Client: The target is a cyanobacterial addiction module toxin of the RelE/StbE family, with this sequence: MSYQIEFSRRAEKNLKRLSRQDQKRISDKIDTLAQEPRPSGVEKLQGRGEDAYRIRVGMYRVLYEIRDRELVILGVAEKVHWLVK

The starting nanobody, numbered sequentially along its chain, is: QVQLQESGGGLVQPGGSLRLSCAASGFTLSDYQLRWYRQAPGEEREFVAFISGEVGITNYADSVKGRFTISRDNGKNTLYLQMNSLKPEDTAVYFCVAGDTRRDPSWGQGTQVTVSS

Structure prediction before any mutation:
């Protein structure tokens, strides 16, 4: 049972700035999320809508949302960029 | 005008291969998230494969993983679906789709794939 992946324009821009190695690491994680969108250790985000989550991939955090059978990647950034939020 | 035109469908025996093409005009394919869907007679459209617009991240329906490969050639502004190890249950009209699924995506007209002995 696999979720359809969709990227926001913000997430596409975020990924474009990363090295190929980091892009692959995040892509591999997104593939696992498509199969199991709420893995052990995932952080559910408050006030972001009904089903928004954040997960760690190395030094990065991936923000995503689950809508029906879609997994929408909302953003990717280093940990320090999310400390204020 | 944004237009998508699929081609490459046809009749093939089980175990065979086909490559579908989707030529785009009026826009640049790499600016969009791209998908293939299929629809068998009397059934709803079913997701097949996805490729992201900028980075090229791909995702597949479980039923086609390991057999189908989505790709694009930005120089030809064309999206592809390589279909290997075809099965009778792959019989359907295949559609290419450009854009976000929730924000008025553009659909092609479809190409028929028939897998039978």
């Amino acid at each position: 049972m696999s979720y359809q992946i969709e990227f926001s324009r913000r997430a596409e821009k975020n990924l474009k700035r990363l090295s190929r190695q980091d892009q692959k690491r995040i892509s591999d994680k997104i593939d696992t999320l498509a199969q199991e969108p709420r893995p052990s250790g995932v952080e559910k985000l408050q006030g972001r809508g009904e089903d928004a989550y954040r997960i760690r991939v190395g030094m990065y955090r991936v923000l995503y949302e689950i809508r029906d059978r879609e997994l929408v990647i909302l953003g990717v950034a280093e940990k320090v960029h999310w400390l204020v939020k | 005008q944004v237009q998508l035109q699929e081609s490459g469908g046809g009749l093939v025996q089980p175990g065979g291969s086909l490559r579908l093409s989707c030529a785009a005009s009026g826009f640049t394919l790499s600016d969009y998230q791209l998908r293939w869907y299929r629809q068998a007679p009397g059934e709803e459209r079913e997701f097949v494969a996805f490729i992201s617009g900028e980075v090229g991240i791909t995702n597949y329906a479980d039923s086609v993983k390991g057999r189908f490969t989505i790709s694009r050639d930005n120089g030809k502004n064309t999206l592809y679906l390589q279909m290997n190890s075809l099965k009778p249950e792959d019989t359907a009209v295949y559609f290419c789709v450009a854009g976000d699924t929730r924000r008025d995506p553009s659909w092609g007209q479809g190409t028929q794939v028939t897998v039978s002995s």

Consultant: The structures and binding effects we discuss all come from computation rather than experiment.

Client: The first step changes binder glutamate 54 to asparagine, in CDR2. How does it fare?

Consultant: It scores below the starting design, which stays the current lead. The edit removes a negative charge but keeps a polar side chain. Neither version has a reliable placement on the target, so contacts cannot explain the difference.

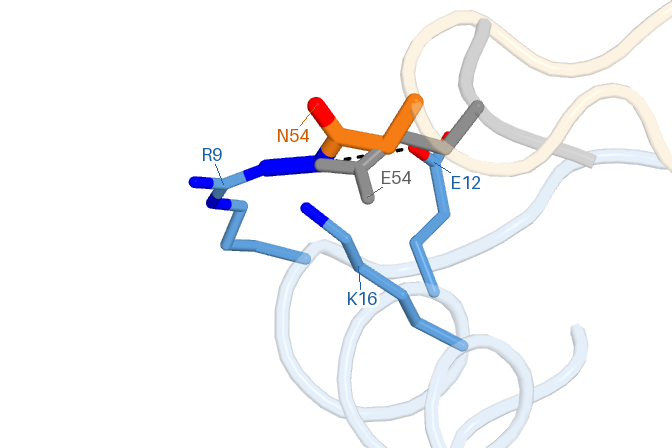
Glutamate 54 to asparagine, with the old side chain in gray, the new one in orange, and target Arg9, Glu12 and Lys16 in blue. Only one of the repeated predictions is pictured each time, with dashes for its possible hydrogen bonds; only those that persist from model to model count as bonds in the text.

Client: What about glutamine 33 to tyrosine, in CDR1?

Consultant: That is a poorer predicted binder. An aromatic ring offers more surface than an amide, but how the nanobody sits remains unresolved.

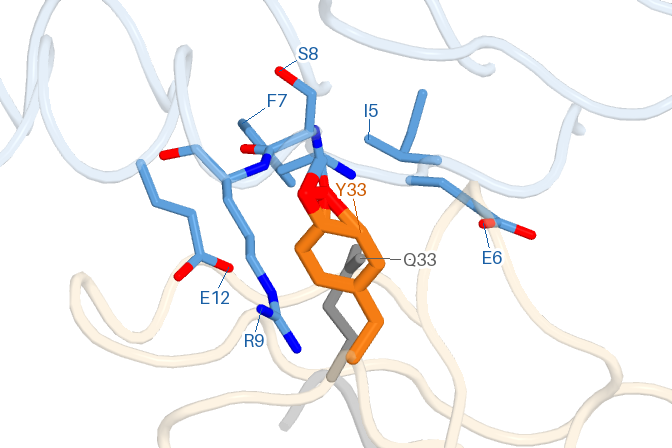
Glutamine 33 to tyrosine, with target Glu6, Phe7 and Arg9.

Client: And threonine 58 to histidine, in CDR2?

Consultant: The calculation disfavors it. A ring replaces a small hydroxyl-bearing side chain, and again there are no dependable contacts to interpret.

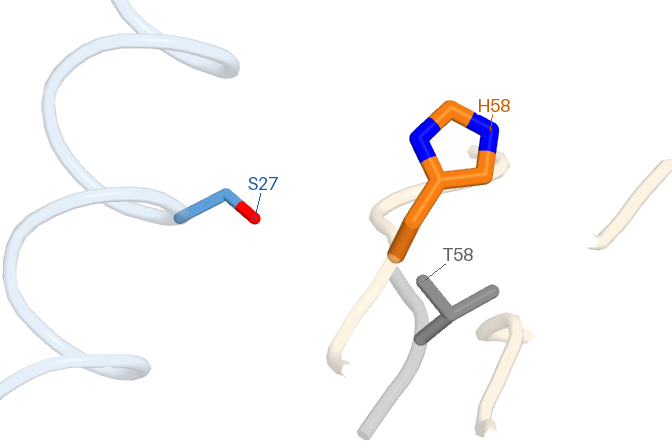
Threonine 58 to histidine, with target Ser27.

Client: Next is serine 52 to arginine, in the same loop.

Consultant: This scores below the current lead. The long, positively charged side chain leaves the binding arrangement uncertain, so the cause is unclear.

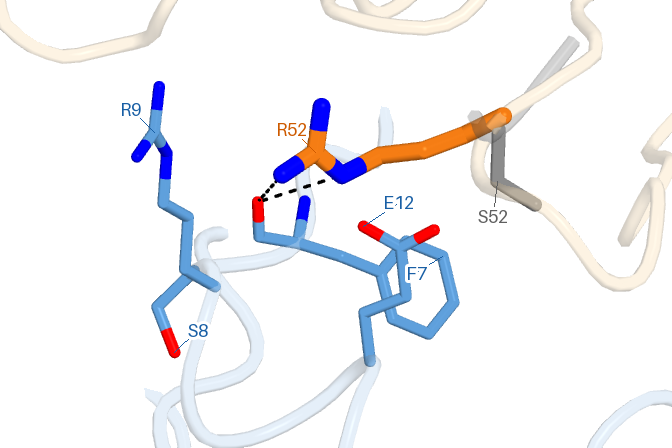
Serine 52 to arginine, with target Phe7, Arg9 and Glu12.

Client: What does glutamate 54 to leucine do?

Consultant: It gives a better predicted binder, and becomes the current lead. The nanobody now has a well-defined placement. Leu54 lies against Glu12 and Lys13 in a target helix, and its backbone hydrogen-bonds to Glu12. Those charged residues have nonpolar stems, which leucine can plausibly cover better than glutamate or asparagine can.

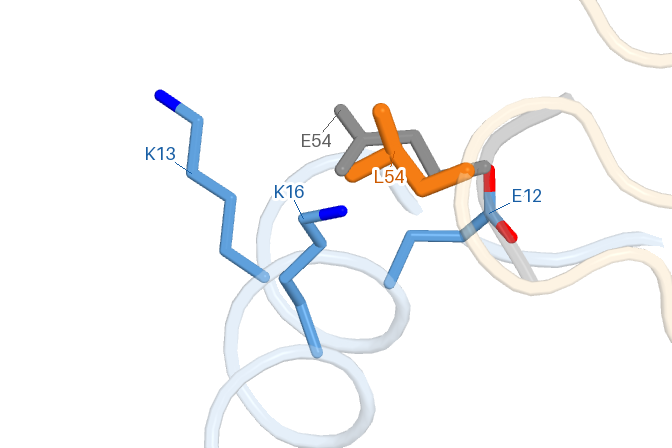
Glutamate 54 to leucine, with target Glu12, Lys13 and Lys16.

Client: Now two CDR2 edits together: serine 52 to glycine and asparagine 59 to tyrosine.

Consultant: The pair scores far below the current lead, and the placement becomes unreliable. Ser52 rests against target Phe7 and hydrogen-bonds to Glu12, while Asn59 touches target Ile5. Glycine removes the hydroxyl and tyrosine may crowd the strand, but their effects cannot be separated.

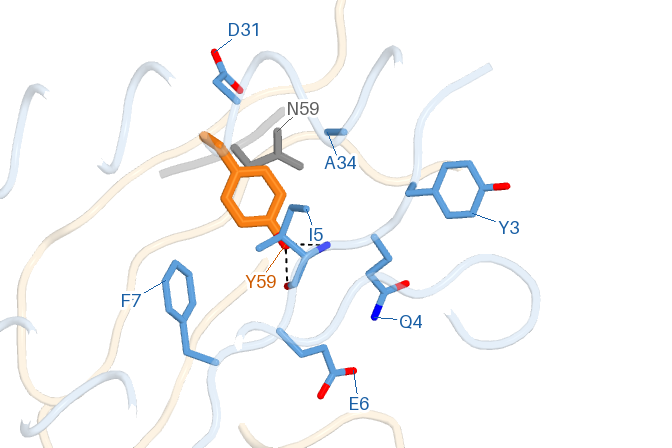
Asparagine 59 to tyrosine, with target Ile5, Phe7 and Asp31.

Client: In CDR3, how about aspartate 100 to threonine with threonine 101 to glycine?

Consultant: Together they are disfavored by the calculation. In the current lead, Asp100 sits against the like-charged target Glu6, and Thr101 hydrogen-bonds to Glu6 and Glu70. The variant has no trustworthy placement. Losing threonine's hydroxyl and loosening the loop may outweigh any relief of repulsion.

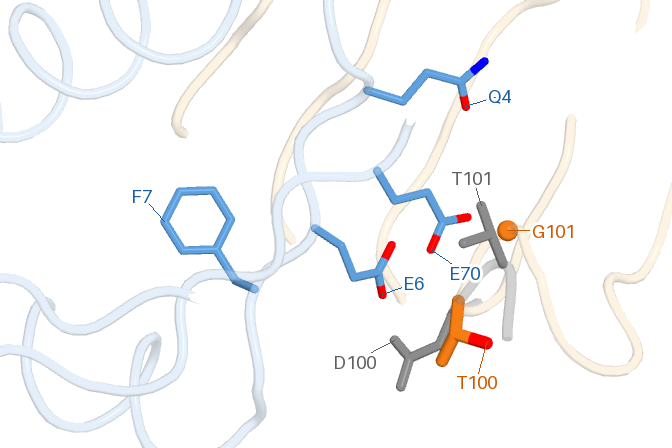
Aspartate 100 to threonine and threonine 101 to glycine, with target Glu6 and Glu70.

Client: What happens with serine 52 to threonine?

Consultant: The result is a poorer predicted binder. Threonine keeps the hydroxyl that serine offers to target Glu12, yet the modelled complex becomes uncertain. The space beside target Phe7 may be too tight for an extra methyl group.

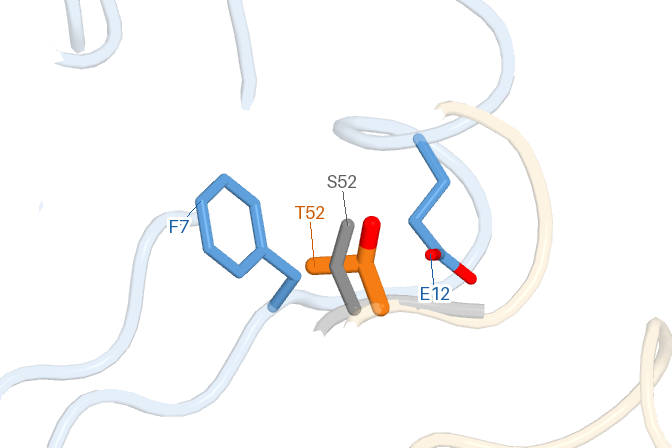
Serine 52 to threonine, with target Phe7 and Glu12.

Client: And its neighbor, glycine 53 to alanine?

Consultant: The calculation favors it, so Ala53 joins Leu54 in the current lead. The backbone hydrogen bond to target Glu12 persists, and over in CDR3, binder Arg102 gains a salt bridge with target Glu70. Alanine adds no contact of its own, so it may help by making the loop less flexible.

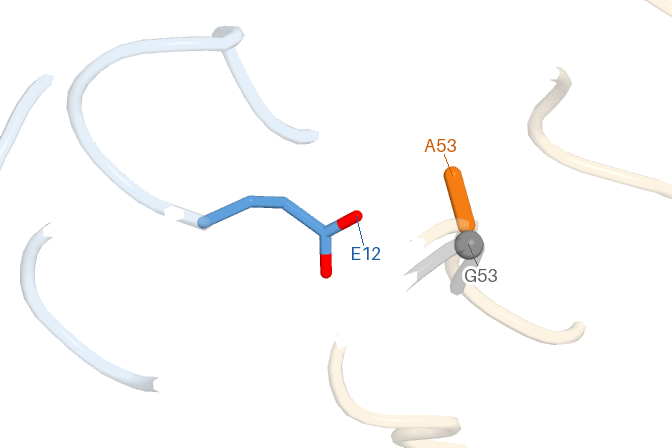
Glycine 53 to alanine, with target Glu12.

Client: The next step is serine 52 to asparagine.

Consultant: It scores far below the current lead. Asn52 still touches target Phe7 and hydrogen-bonds to Glu12, now leaning against that glutamate too. However, binder Val55 loses its backbone hydrogen bond to Glu12. The larger side chain probably disturbs the loop's fit, consistent with arginine and threonine also faring worse than serine.

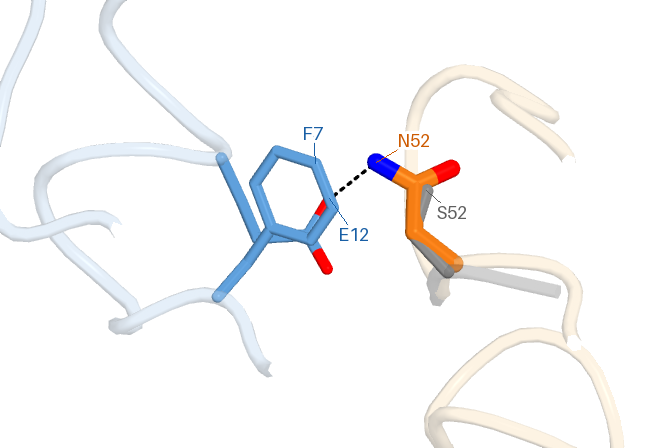
Serine 52 to asparagine, with target Phe7 and Glu12.

Client: What about isoleucine 57 to leucine in CDR2, with arginine 102 to leucine in CDR3?

Consultant: That combination is a poorer predicted binder. Leu57 keeps the contact with target Phe7 and adds Ser27. Leu102 gives up arginine's salt bridges with target Glu6 and Glu70 and rests against Arg67 instead. Those lost bridges could matter, but either edit might be responsible.

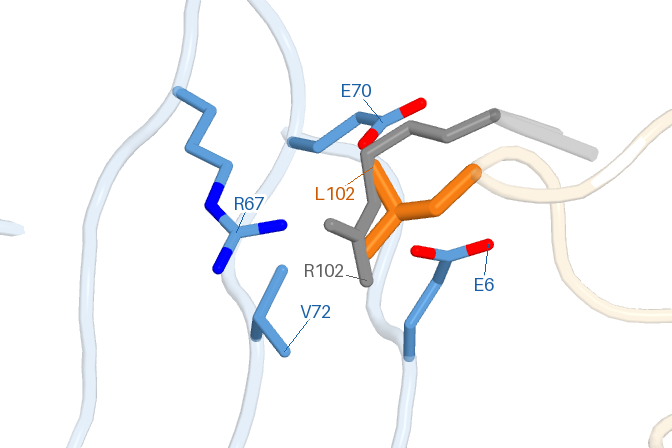
Arginine 102 to leucine, with target Glu6, Arg67 and Glu70.

Client: Then arginine 35 to asparagine, in CDR1?

Consultant: It is strongly disfavored by the calculation. Arg35 hydrogen-bonds to the backbone of target Ile5 and forms a salt bridge with Glu6. With asparagine there, the nanobody has no dependable position. The short, neutral side chain probably cannot replace that anchor on the strand.

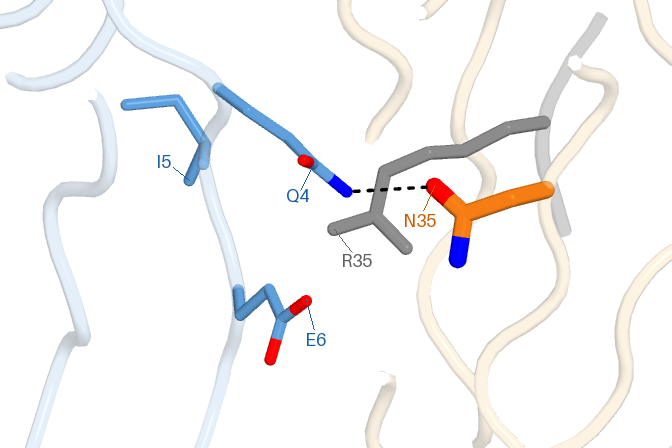
Arginine 35 to asparagine, with target Gln4, Ile5 and Glu6.

Client: How does leucine 54 to isoleucine compare?

Consultant: It scores about level with the current lead, which keeps leucine. Both residues lie against target Glu12 and hydrogen-bond to it through the backbone, and isoleucine also reaches Lys16. Nonpolar character seems to matter more here than exact branching.

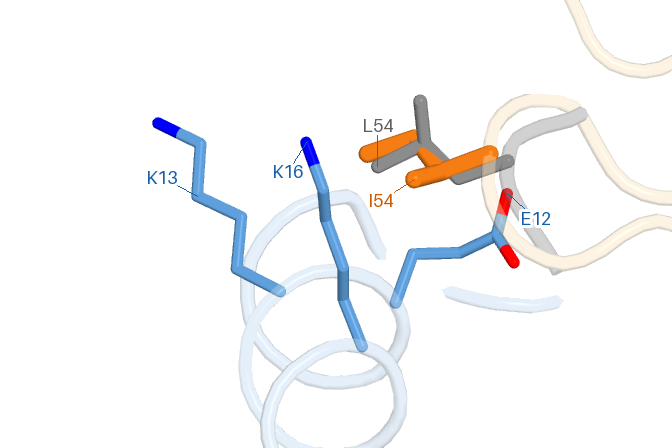
Leucine 54 to isoleucine, with target Glu12, Lys13 and Lys16.

Client: And leucine 54 to glutamate, restoring the original residue beside Ala53?

Consultant: That scores below the current lead. Glu54 forms a salt bridge with target Lys16, but binder positions 52, 54 and 55 all lose their hydrogen bonds to target Glu12. Binder Arg102 also stops nestling against Glu70. Repulsion between Glu54 and Glu12 may displace the loop, costing more than the new bridge returns.

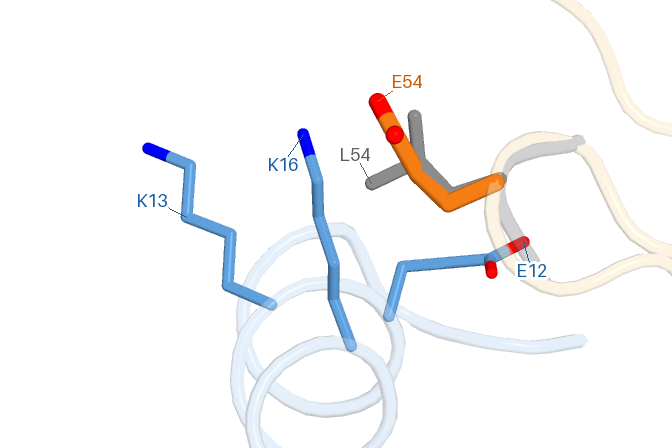
Leucine 54 to glutamate, with target Glu12, Lys13 and Lys16.

Client: Next come aspartate 100 to lysine and arginine 102 to leucine.

Consultant: This is a far better predicted binder, and both edits enter the current lead. Lys100 only grazes target Glu6, but the clash of negative charges is gone. Leu102 trades arginine's salt bridges for close contact with target Gln4, Glu6 and Glu70, plus a backbone hydrogen bond to Glu6.

There are costs: binder Arg35 loses its salt bridge with Glu6, Thr101 loses its hydrogen bonds to that residue, and Arg103 approaches the like-charged target Arg67. Removing the repulsion may let CDR3 settle more snugly on the strand. Leu102 also appears in the poorer pairing with Leu57, so its value may depend on context, and neither edit earns the credit alone.

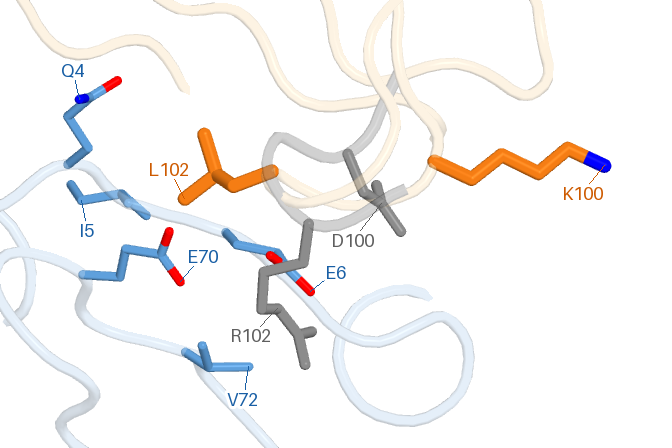
Aspartate 100 to lysine and arginine 102 to leucine, with target Gln4, Glu6 and Glu70.

Client: Further along CDR3, what about proline 105 to leucine?

Consultant: It scores above the current lead and is carried forward. Neither residue makes a lasting contact with the target, so contacts do not explain the gain. Releasing proline's backbone constraint might help the loop take a suitable shape.

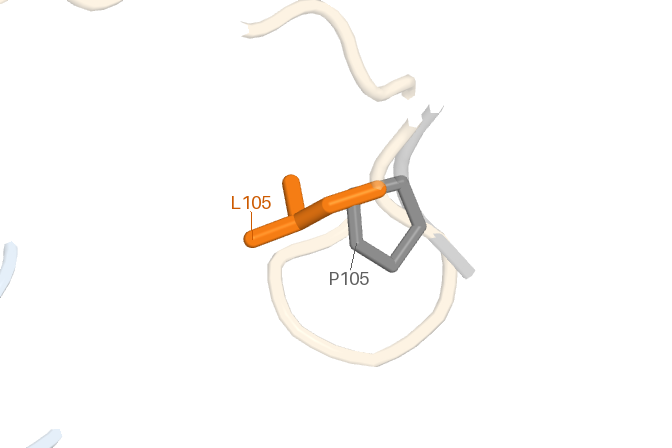
Proline 105 to leucine, with no target residue near enough to draw.

Client: What does leucine 102 to aspartate do?

Consultant: It makes a much poorer predicted binder. Asp102 forms a salt bridge with target Arg67, but loses leucine's contacts with Gln4, Glu6 and Glu70, including the backbone hydrogen bond. Binder Arg103 is no longer near Arg67, yet also loses its salt bridge with Glu70. A carboxylate among these glutamates probably pushes the loop out of position.

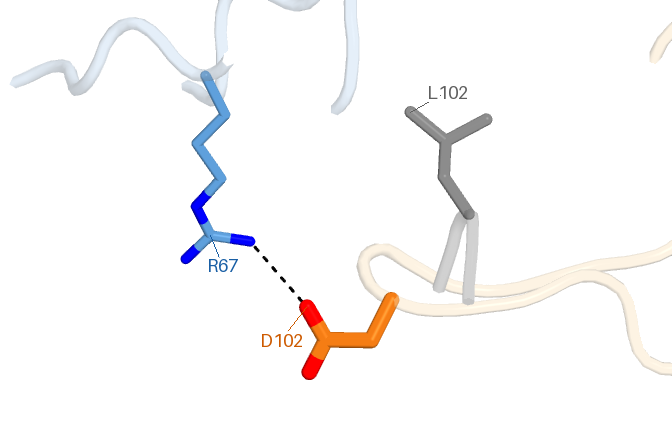
Leucine 102 to aspartate, with the old binder overlaid on the new pose and target Arg67 drawn.

Client: And phenylalanine 50 to valine in CDR2, with lysine 100 to leucine?

Consultant: The calculation disfavors that pair by a wide margin. Phe50 covers target Ile5 and Phe7, whereas valine only brushes Ile5. Leu100 skims target Glu6 and Phe7. Binder Asp62 gains a hydrogen bond to target Gln35 and binder Lys65 a salt bridge with target Asp31, but Val55 loses its backbone bond to Glu12. Reduced hydrophobic cover is a plausible cause, though removing lysine's charge could contribute.

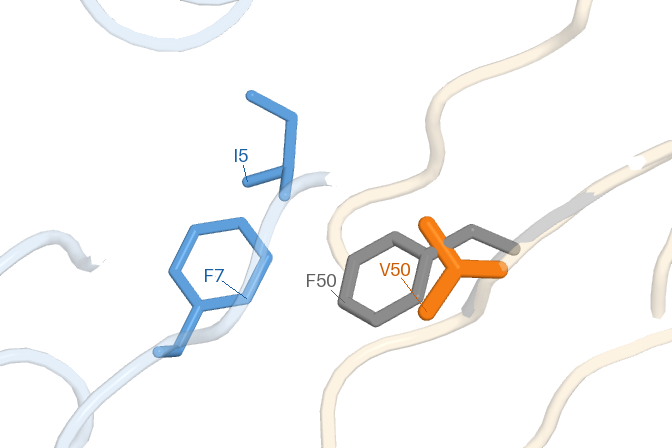
Phenylalanine 50 to valine, with target Ile5 and Phe7.

Client: Which design comes out best overall?

Consultant: The one carrying Ala53, Leu54, Lys100, Leu102 and Leu105. It is a far better predicted binder than the start, and its interface is modelled with confidence. Its sequence is: QVQLQESGGGLVQPGGSLRLSCAASGFTLSDYQLRWYRQAPGEEREFVAFISALVGITNYADSVKGRFTISRDNGKNTLYLQMNSLKPEDTAVYFCVAGKTLRDLSWGQGTQVTVSS

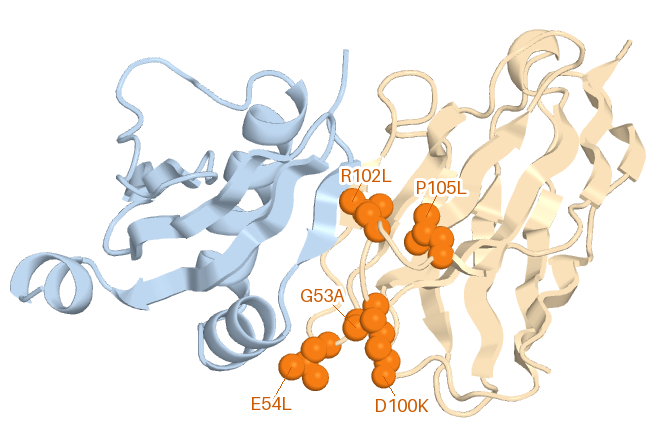
The whole final complex, with the target in pale blue, the binder in pale orange, and side chains that differ from the start as orange spheres.

Client: So what does this target want from a binder?

Consultant: The predictions favor a binder that grips the target strand from Gln4 to Phe7. Binder Gln33 and Arg35 hydrogen-bond to its backbone, and framework Tyr37 to Gln4. Phe50 and Ile57 give Phe7 nonpolar cover, while Phe50 and Asn59 meet Ile5, with Asn59 also bonding to target Asp31.

They also favor a CDR2 that cradles target Glu12, using the small hydroxyl side chain of Ser52 and the backbone of positions 53 to 55. Alanine suits 53, and leucine or isoleucine suits 54. At the acidic patch of target Glu6, Asp68 and Glu70, the favored CDR3 pairs Lys100 with nonpolar Leu102, while Thr101 touches Glu6 and Arg103 forms salt bridges with Asp68 and Glu70. Leucine is preferred to proline at 105, apparently indirectly.

The predictions argue against larger residues at 52, shortening Arg35 to asparagine, and acidic residues at 54 or 102. They also caution against acid at 100 or shrinking Phe50, though that evidence comes from paired edits. Here, a new salt bridge does not appear to make up for lost backbone hydrogen bonds and close packing.